# Mutations in a Helical Minibinder Against a Bacterial Ribosome Recycling Factor

## The two sequences

The target was a ribosome recycling factor domain from Bacteria, a protein that helps to release ribosomes after translation ends.

Target sequence: MVSNEVIKKTQEDFTKAMNFLNNDLKSLRTNRVTSDYLKHLKVDVYGVNTPIEQIASFSLLEPRTIVIEPWDKNVLKEIERTVAAANLGVSLSVKENRAYAAFPPLSEETRKHLLKILKEKLESASHSLRTVRDKTRSQIVEEEKNKKISQDEKFRLFEELNKLTSEKEAEIVAIGQRKGREITIV

The binder was a minibinder of 87 residues.

Starting binder sequence: GDFSDGSYERFVKRLLKRILEVLREENEEEAEAFQKLFEDRISIVFIFDDDEDTFEEAMDIMEEEAKYFGIEDIFEDAFRELRRELR

Modelled complex:
Amino acid sequence: MVSNEVIKKTQEDFTKAMNFLNNDLKSLRTNRVTSDYLKHLKVDVYGVNTPIEQIASFSLLEPRTIVIEPWDKNVLKEIERTVAAANLGVSLSVKENRAYAAFPPLSEETRKHLLKILKEKLESASHSLRTVRDKTRSQIVEEEKNKKISQDEKFRLFEELNKLTSEKEAEIVAIGQRKGREITIV
Amino acid sequence: GDFSDGSYERFVKRLLKRILEVLREENEEEAEAFQKLFEDRISIVFIFDDDEDTFEEAMDIMEEEAKYFGIEDIFEDAFRELRRELR
């Protein structure tokens, strides 16, 4: 009843905070590259500006090289020109019918900056969890004070609240460690 | 700071241990909850850095969690005792 609704609402709010964190981290660049950096670039193909993803396939040659293979070799030169003009700092080479876009590793200074931003995002998510926890605890205290739940039920709800909060905090730590490794790995 | 070994995280963990020694005598389940919640929060604080700024943040967190659990006196006593031992 009342205890079930309070915990259910808390779980929903925790889920919202975790979803926000995961979405927020998608914008944080890492040392692992994806085709998302290149696939939206538009190439002049016979007078029509066309995104590269429509005229080529992408694959990753670990650790930081994106391979672009157009299905029409006649557009390879224009792809090369377009990627070079984008000023992404990539090294381009061509072999057979493939362009190899090698991204340089993040500089030490850039990695430190990104790790600081990552920490700030993790702390913001942890703060959101704590705000929810503190609100829920206050509601539980008020219900016991108003005699809607017993003292024993209040302590049981505190234990459950603490477990749920700890589970989400541990998830934040795991997310941060994984993302941090992606920023620092060569 | 006052720490010759240069690890603020180690000092914070030693302080946690002292708090738990007292708290476990009073309530084992509360001690376990305090430990888990605090350890996870300071893991975020020290995730990439271990310096005076992260120490200040961790101590603010410990004071806040001590208040949440109603154990401010235990925290203050443990902190005072541990600082005395390091002189």

Structures and effects alike were computed from models of the interface; nothing was measured at the bench.

## The site

The binder faced two helical stretches of the target, residues 115 to 137 and 159 to 180. Apolar side chains such as Leu122, Ile172 and Val173 lay beside many charged ones, including Lys119, Arg130, Arg133 and Glu169.

Binder helix 2 supplied Leu37, Asp40, Arg41 and Ile44. The loop after it added Ile47 and Phe48, and helix 3 added Glu57, Glu65 and Tyr68. Two binder residues sat close to target residues of their own charge: Glu29 near Glu159, and Arg41 near Arg130 and Arg133. Each mutant below was compared with the baseline, the best design at that point.

## p.Leu37Ile

Leu37, on binder helix 2, lay against target Asn162, Thr165 and Ser166. The mutation exchanged one branched aliphatic side chain for another.

Predicted annotation for p.Leu37Ile: affinity-neutral. The baseline stayed as it was. Ile37 met the same three target residues, probably because the two side chains are equal in size and equally apolar.

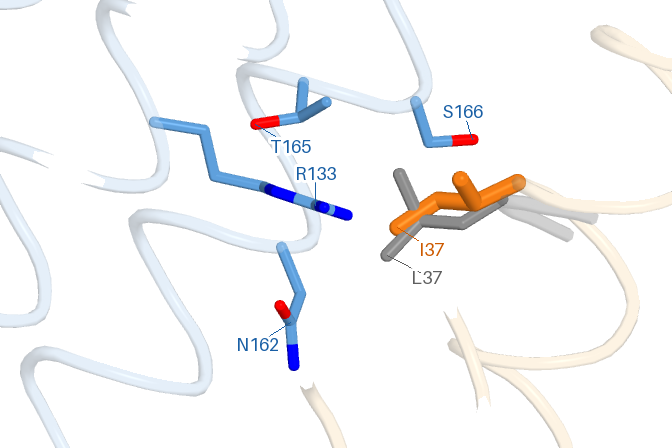
Close-up of p.Leu37Ile, with the old side chain in gray, the new one in orange, and target residues Arg133, Asn162, Thr165 and Ser166 in blue. Here and below, any dashes link polar atoms that lie close in one sampled model; the text counts only contacts that most of the models share.

## p.Ile47Met

Ile47 sat in the loop after binder helix 2, where it touched target Gly176 and Gln177. Methionine is also apolar, but longer and unbranched.

Predicted annotation for the binder: p.Ile47Met makes it bind the target better. The mutation was carried forward into a new baseline. Met47 kept both contacts and added target Leu122 and Val173. Elsewhere, the binder lost contact between Leu37 and Asn162, between Ile44 and Glu123, and a hydrogen bond from Asp40 to Ser166. The likely reason for the gain is that the longer side chain buried more apolar surface, enough to outweigh those losses.

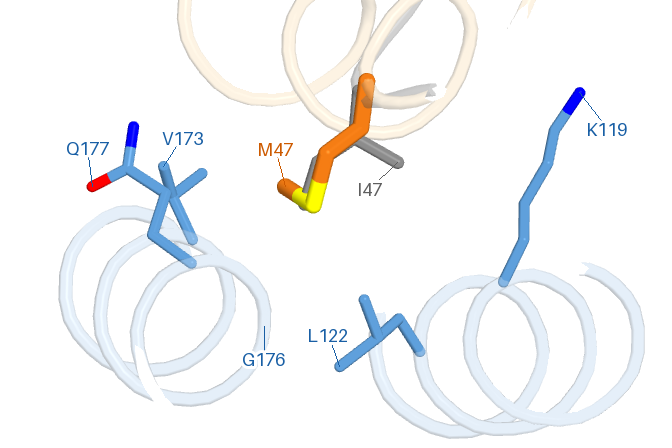
Close-up of p.Ile47Met with target residues Lys119, Leu122, Val173, Gly176 and Gln177.

## p.Lys36His

Lys36, on binder helix 2, sat at the margin of the interface and made only slight contact with target Ser166. The mutation put a smaller, aromatic side chain there.

The p.Lys36His form of the binder was predicted to grip the target just as tightly, and the baseline was kept. His36 had the same marginal contact with Ser166, while binder Phe69 gained one with target Asn162. A side chain so little engaged probably had little to lose.

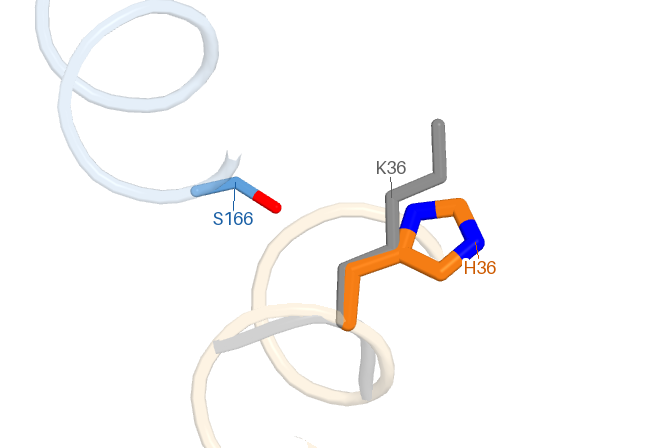
Close-up of p.Lys36His with target residue Ser166.

## p.Lys36Glu

At the same marginal position, beside target Ser166, this mutation reversed the charge from positive to negative.

By the model's estimate, the binder with p.Lys36Glu should bind the target as avidly as the baseline, which was again retained. Glu36 still only grazed Ser166, and binder Leu37 regained contact with target Asn162. Charge at position 36 seemed to matter little, presumably because no charged target residue was in contact with it.

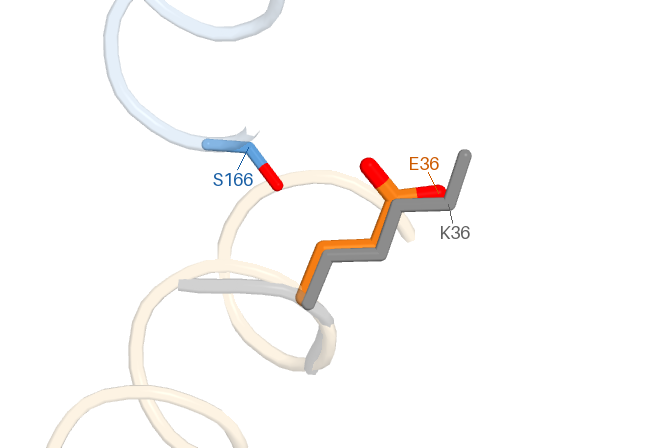
Close-up of p.Lys36Glu with target residue Ser166.

## p.Tyr68Trp

Tyr68, on binder helix 3, rested against target Arg133, Asp134 and Arg137. Tryptophan keeps the aromatic character but is larger.

For p.Tyr68Trp, the model expected binding to fall, so the baseline did not change. Trp68 still met Asp134 and Arg137 but no longer Arg133, and binder Ala33 lost its contact with target Asn162. The bulkier ring system may have fitted less well between these side chains.

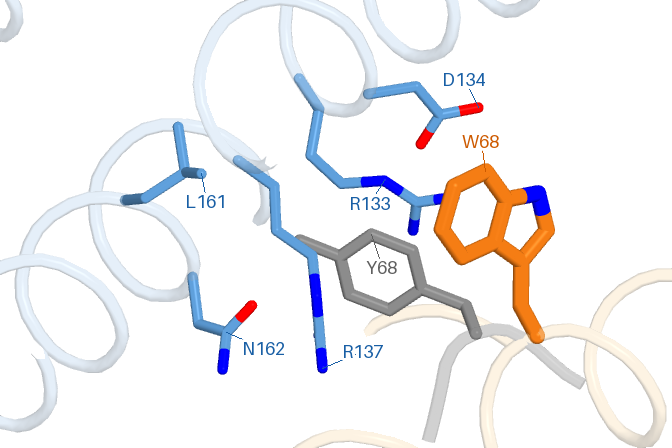
Close-up of p.Tyr68Trp with target residues Arg133, Asp134, Arg137, Leu161 and Asn162.

## p.Lys36Gln

Here Lys36, with its slight contact to target Ser166, was replaced by a neutral polar residue.

Mutant: p.Lys36Gln; predicted classification: affinity-neutral. The baseline stood. Gln36 touched Ser166 as lightly as lysine had, and binder Leu37 again reached target Asn162. Like the histidine and glutamate mutants, this one suggests a position too peripheral for its side chain to count for much.

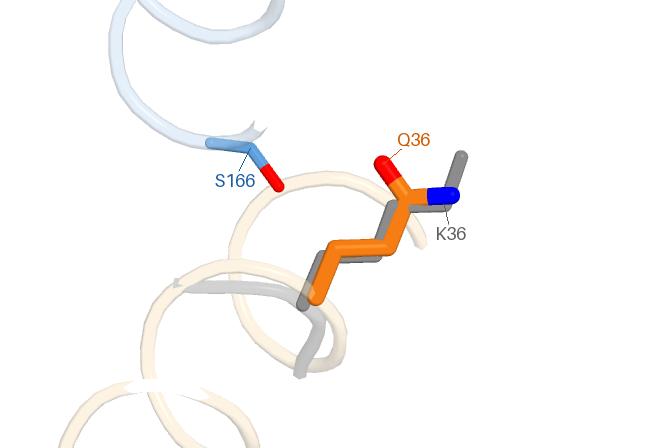
Close-up of p.Lys36Gln with target residue Ser166.

## p.Leu37Lys

In the baseline, Leu37 lay against target Thr165 and Ser166. The mutation replaced its apolar side chain with a long, positively charged one.

Predicted annotation for p.Leu37Lys: strongly affinity-reducing. It was not carried forward. Lys37 came close to target Arg133, which has the same charge, and no longer touched Thr165 or Ser166. Binder Ala33 lost Asn162, Asp40 lost Ala170, and Arg41 was no longer near Arg133. Repulsion between like charges is the probable cause.

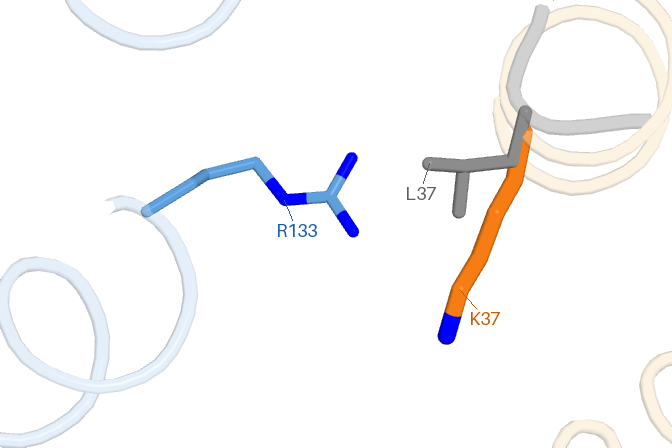
Close-up of p.Leu37Lys with target residue Arg133, the old binder laid onto the new pose.

## p.Met47Tyr

Met47, in the loop, touched target Leu122, Val173, Gly176 and Gln177. Tyrosine offers a broad, rigid ring in place of a slim, flexible chain.

Predicted annotation for the binder: p.Met47Tyr makes it bind the target much worse. The baseline kept Met47. Of the four contacts, Tyr47 retained only Gln177. Nearby, binder Phe48 gained Leu122 but lost Gly180, and the hydrogen bond from the backbone of Val45 to Lys119 disappeared. The ring was probably too bulky and stiff to reach the apolar residues that methionine had met.

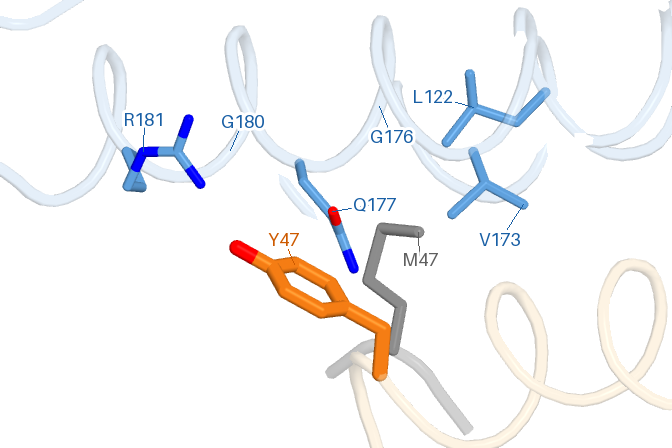
Close-up of p.Met47Tyr with target residues Leu122, Val173, Gly176, Gln177, Gly180 and Arg181.

## p.Tyr68Asp

Tyr68, on helix 3, met target Arg133, Asp134 and Arg137. The mutation gave up its aromatic ring for a small negative side chain, in a neighborhood with several arginines.

The p.Tyr68Asp form of the binder was predicted to grip the target less tightly, and the baseline remained. Asp68 did form salt bridges with Arg130 and Arg133, but it also sat near the like-charged Asp134 and lost Arg137. Binder Arg41 was no longer close to Arg133. The new salt bridges apparently did not repay the loss of the larger aromatic surface.

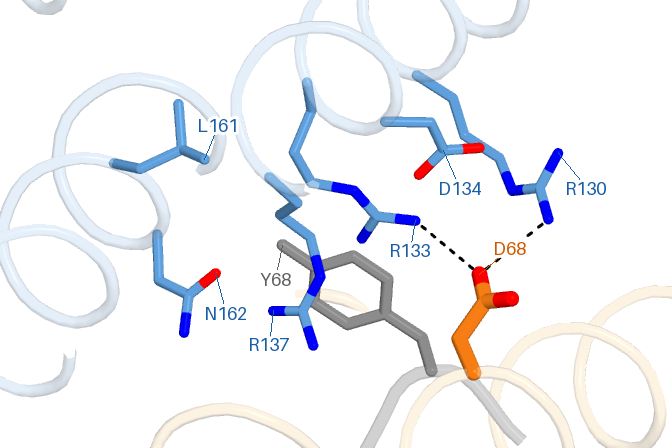
Close-up of p.Tyr68Asp with target residues Arg130, Arg133, Asp134, Arg137, Leu161 and Asn162.

## p.Arg41Trp

Arg41, on binder helix 2, lay near target Arg130 and Arg133, both of its own charge, and also rested against target Glu169. Tryptophan removes the charge and brings a large aromatic surface.

By the model's estimate, the binder with p.Arg41Trp should bind the target less avidly than the baseline, which kept its arginine. Trp41 lay against Arg130 but lost contact with Glu169. Relieving the like charges was evidently not enough by itself, perhaps because the large, mostly apolar ring suited these charged neighbors poorly.

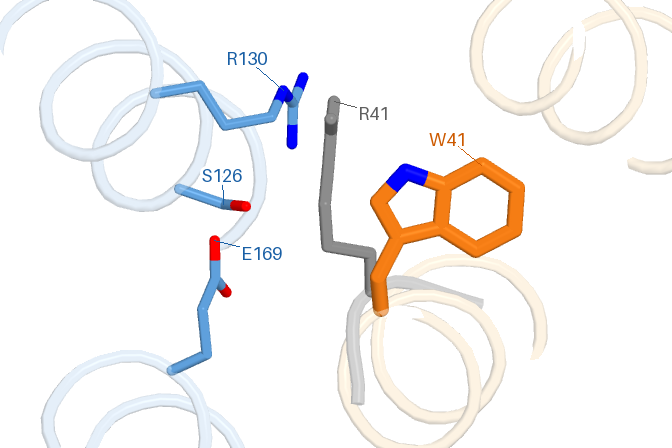
Close-up of p.Arg41Trp with target residues Ser126, Arg130 and Glu169.

## p.Arg41Tyr

The same arginine, near target Arg130 and Arg133 and against Glu169, was now replaced by tyrosine, which is neutral and aromatic but carries a polar hydroxyl.

For p.Arg41Tyr, the model expected binding to rise. The mutation joined p.Ile47Met in a new baseline. Tyr41 touched Arg130 and Glu169 and formed a hydrogen bond with Arg133. Binder Ile44 regained target Glu123, although Asp40 lost its contact with Ala170 and Glu64 its salt bridge with Arg130. Tyrosine probably suited the spot because it removed the like charge yet could still hydrogen-bond.

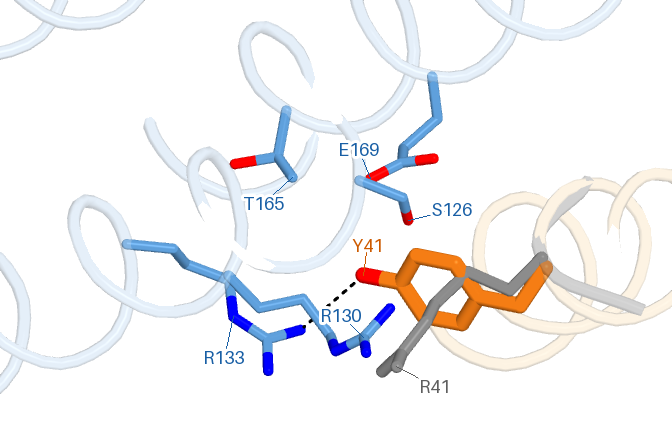
Close-up of p.Arg41Tyr with target residues Ser126, Arg130, Arg133, Thr165 and Glu169.

## p.Asp40Val

Asp40, on binder helix 2, touched target Glu169 and Val173, and its side chain hydrogen-bonded to the backbone of target Ala170. Valine is similar in size but apolar.

Mutant: p.Asp40Val; predicted classification: affinity-reducing. The baseline kept Asp40. Val40 touched only Glu169, while binder Leu37 gained Asn162. The likeliest reason is the lost hydrogen bond, which valine's side chain cannot make.

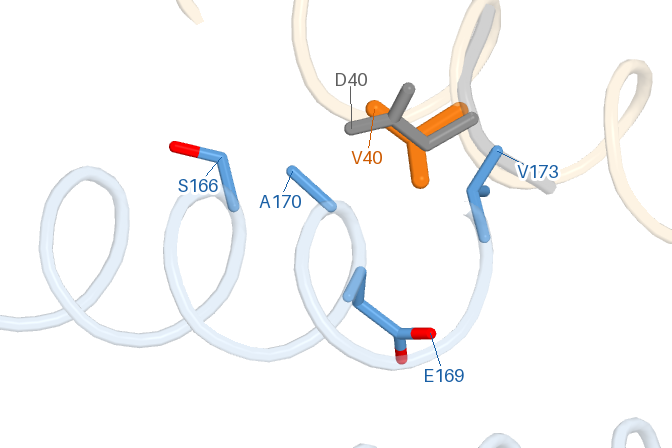
Close-up of p.Asp40Val with target residues Ser166, Glu169, Ala170 and Val173.

## p.Glu57Met

Glu57, on binder helix 3, formed a salt bridge with target Lys119 but also sat near the like-charged Glu123. Methionine removes both the attraction and the repulsion.

Predicted annotation for p.Glu57Met: affinity-neutral. The baseline was unchanged. Met57 lay against Glu123, and binder Asp49 took up a salt bridge with Lys119, while the hydrogen bond from the backbone of Val45 to Lys119 was lost. Gains and losses of charge pairing may simply have balanced.

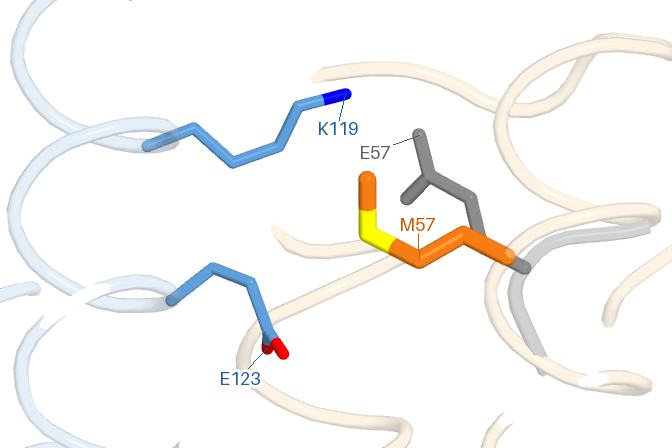
Close-up of p.Glu57Met with target residues Lys119 and Glu123.

## p.Ile44Val

Ile44, on binder helix 2, touched target Leu122, Glu123, Ile172 and Val173. Valine is the same kind of side chain, shorter by one carbon.

Predicted annotation for the binder: p.Ile44Val makes it bind the target much worse. The baseline kept Ile44. The model gave no dependable placement of this mutant on the target, so its new contacts cannot be read. A smaller apolar side chain would fill less space here, but that alone does not clearly account for so large a drop.

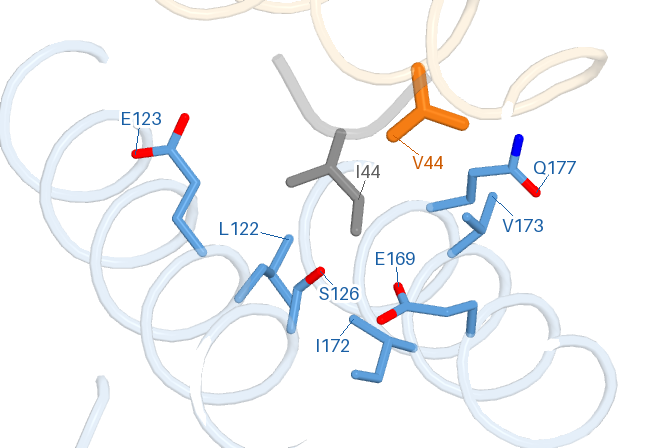
Close-up of p.Ile44Val with target residues Leu122, Glu123, Ser126, Glu169, Ile172, Val173 and Gln177, the mutant laid onto the earlier design's pose.

## p.Arg80Glu

Arg80, on binder helix 4, had no steady contact with the target. The mutation reversed its charge.

The p.Arg80Glu form of the binder was predicted to grip the target just as tightly, and the baseline stayed in place. Glu80 had no steady contact either, and its distance from the target probably explains why even a reversed charge had no clear effect.

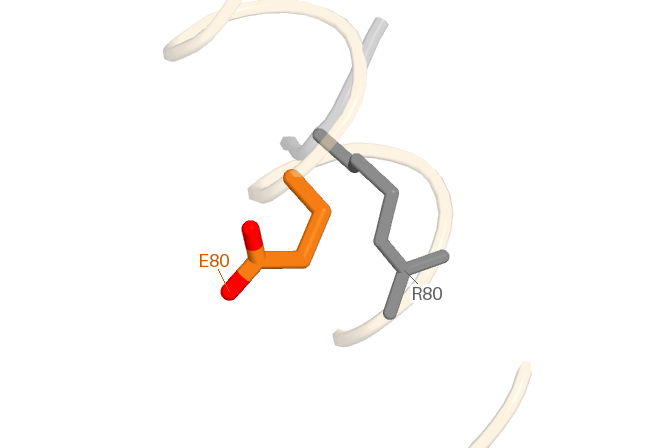
Close-up of p.Arg80Glu, with no target residue close enough to be drawn.

## p.Ile44Gln

Ile44, among target Leu122, Glu123, Ile172 and Val173, was here replaced by glutamine, which is longer and polar.

By the model's estimate, the binder with p.Ile44Gln should bind the target far less avidly than the baseline, which again kept isoleucine. As with valine, the mutant had no trustworthy pose from which to read contacts. A polar amide facing apolar target residues is the probable difficulty.

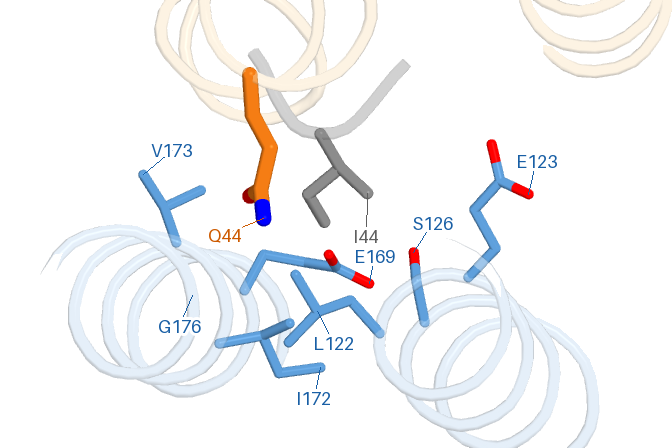
Close-up of p.Ile44Gln with target residues Leu122, Glu123, Ser126, Glu169, Ile172, Val173 and Gly176, the mutant laid onto the earlier design's pose.

## p.Ile61Val

Ile61, on binder helix 3, made only a faint contact with target Arg130. The mutation shortened it by one carbon.

For p.Ile61Val, the model expected binding to fall sharply, and the baseline was left alone. Val61 kept the same faint contact. Binder Thr54 gained a hydrogen bond with target Lys119, while Tyr41 lost Glu169. These contacts do not explain the size of the fall.

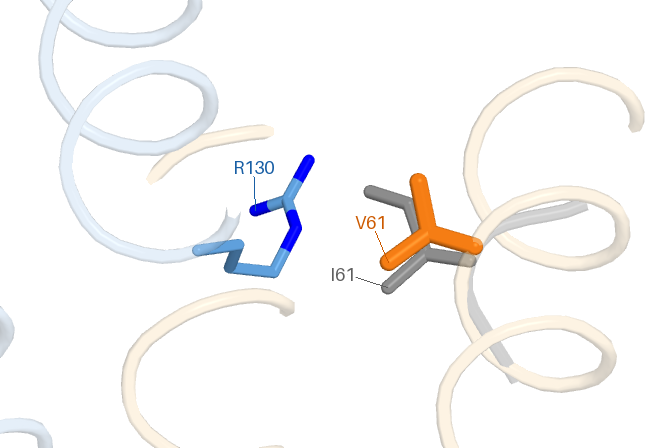
Close-up of p.Ile61Val with target residue Arg130.

## p.Leu37Tyr

Leu37, against target Thr165 and Ser166, was replaced by tyrosine, which is larger, aromatic and able to hydrogen-bond.

Mutant: p.Leu37Tyr; predicted classification: strongly affinity-reducing. The baseline stood. Tyr37 hydrogen-bonded to Arg130 and touched Arg130, Thr165 and Glu169. Around it, binder Asp40 gained Ala170, Tyr41 gained Ser126 and Ile61 gained Arg130, but Tyr41 lost both Arg130 and Glu169. The bulkier side chain probably crowded Tyr41 away from those residues.

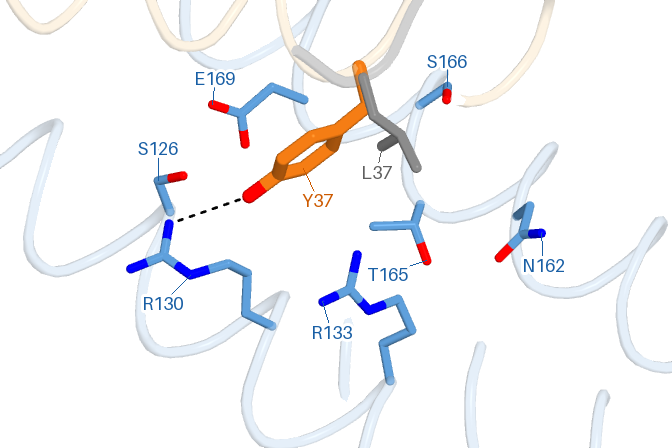
Close-up of p.Leu37Tyr with target residues Ser126, Arg130, Arg133, Asn162, Thr165, Ser166 and Glu169.

## The best design

The best design overall was p.Ile47Met/p.Arg41Tyr, predicted to bind far better than the starting binder. Each mutation improved on the baseline of its time, though p.Arg41Tyr was tried only with Met47 already present.

Final binder sequence: GDFSDGSYERFVKRLLKRILEVLREENEEEAEAFQKLFEDYISIVFMFDDDEDTFEEAMDIMEEEAKYFGIEDIFEDAFRELRRELR

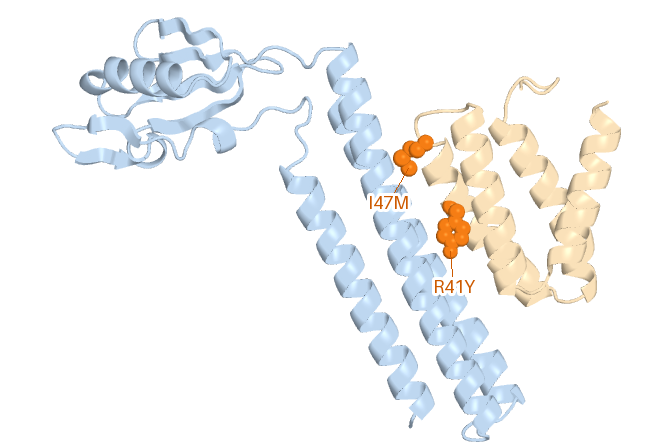
The whole final complex, with the target in pale blue, the binder in pale orange, and the side chains that differ from the start as orange spheres.

## What this target wants from a binder

The predictions favor an apolar core on binder helix 2 and the loop after it. Position 44 wants isoleucine, since a shorter and a polar replacement both did badly. Position 47 wants a long, flexible apolar side chain that can reach target Leu122 and Val173; a broad ring is best avoided. Position 37 accepts leucine or isoleucine, but not a positive charge near target Arg133 or a bulky ring beside position 41.

Around that core, polarity has to be matched. Position 41 favors tyrosine, neutral but able to hydrogen-bond, over arginine or tryptophan. Position 40 favors aspartate, which can bond to the backbone of target Ala170. Position 68 favors tyrosine, and there neither a larger ring nor a pair of salt bridges did as well.

Positions 36, 57 and 80 tolerated the changes tried, so they offer room for other design aims. Position 61 is better left as isoleucine, though the reason remains unclear. Phe48 and Glu65 also contact the target, but neither was varied, so their importance remains untested.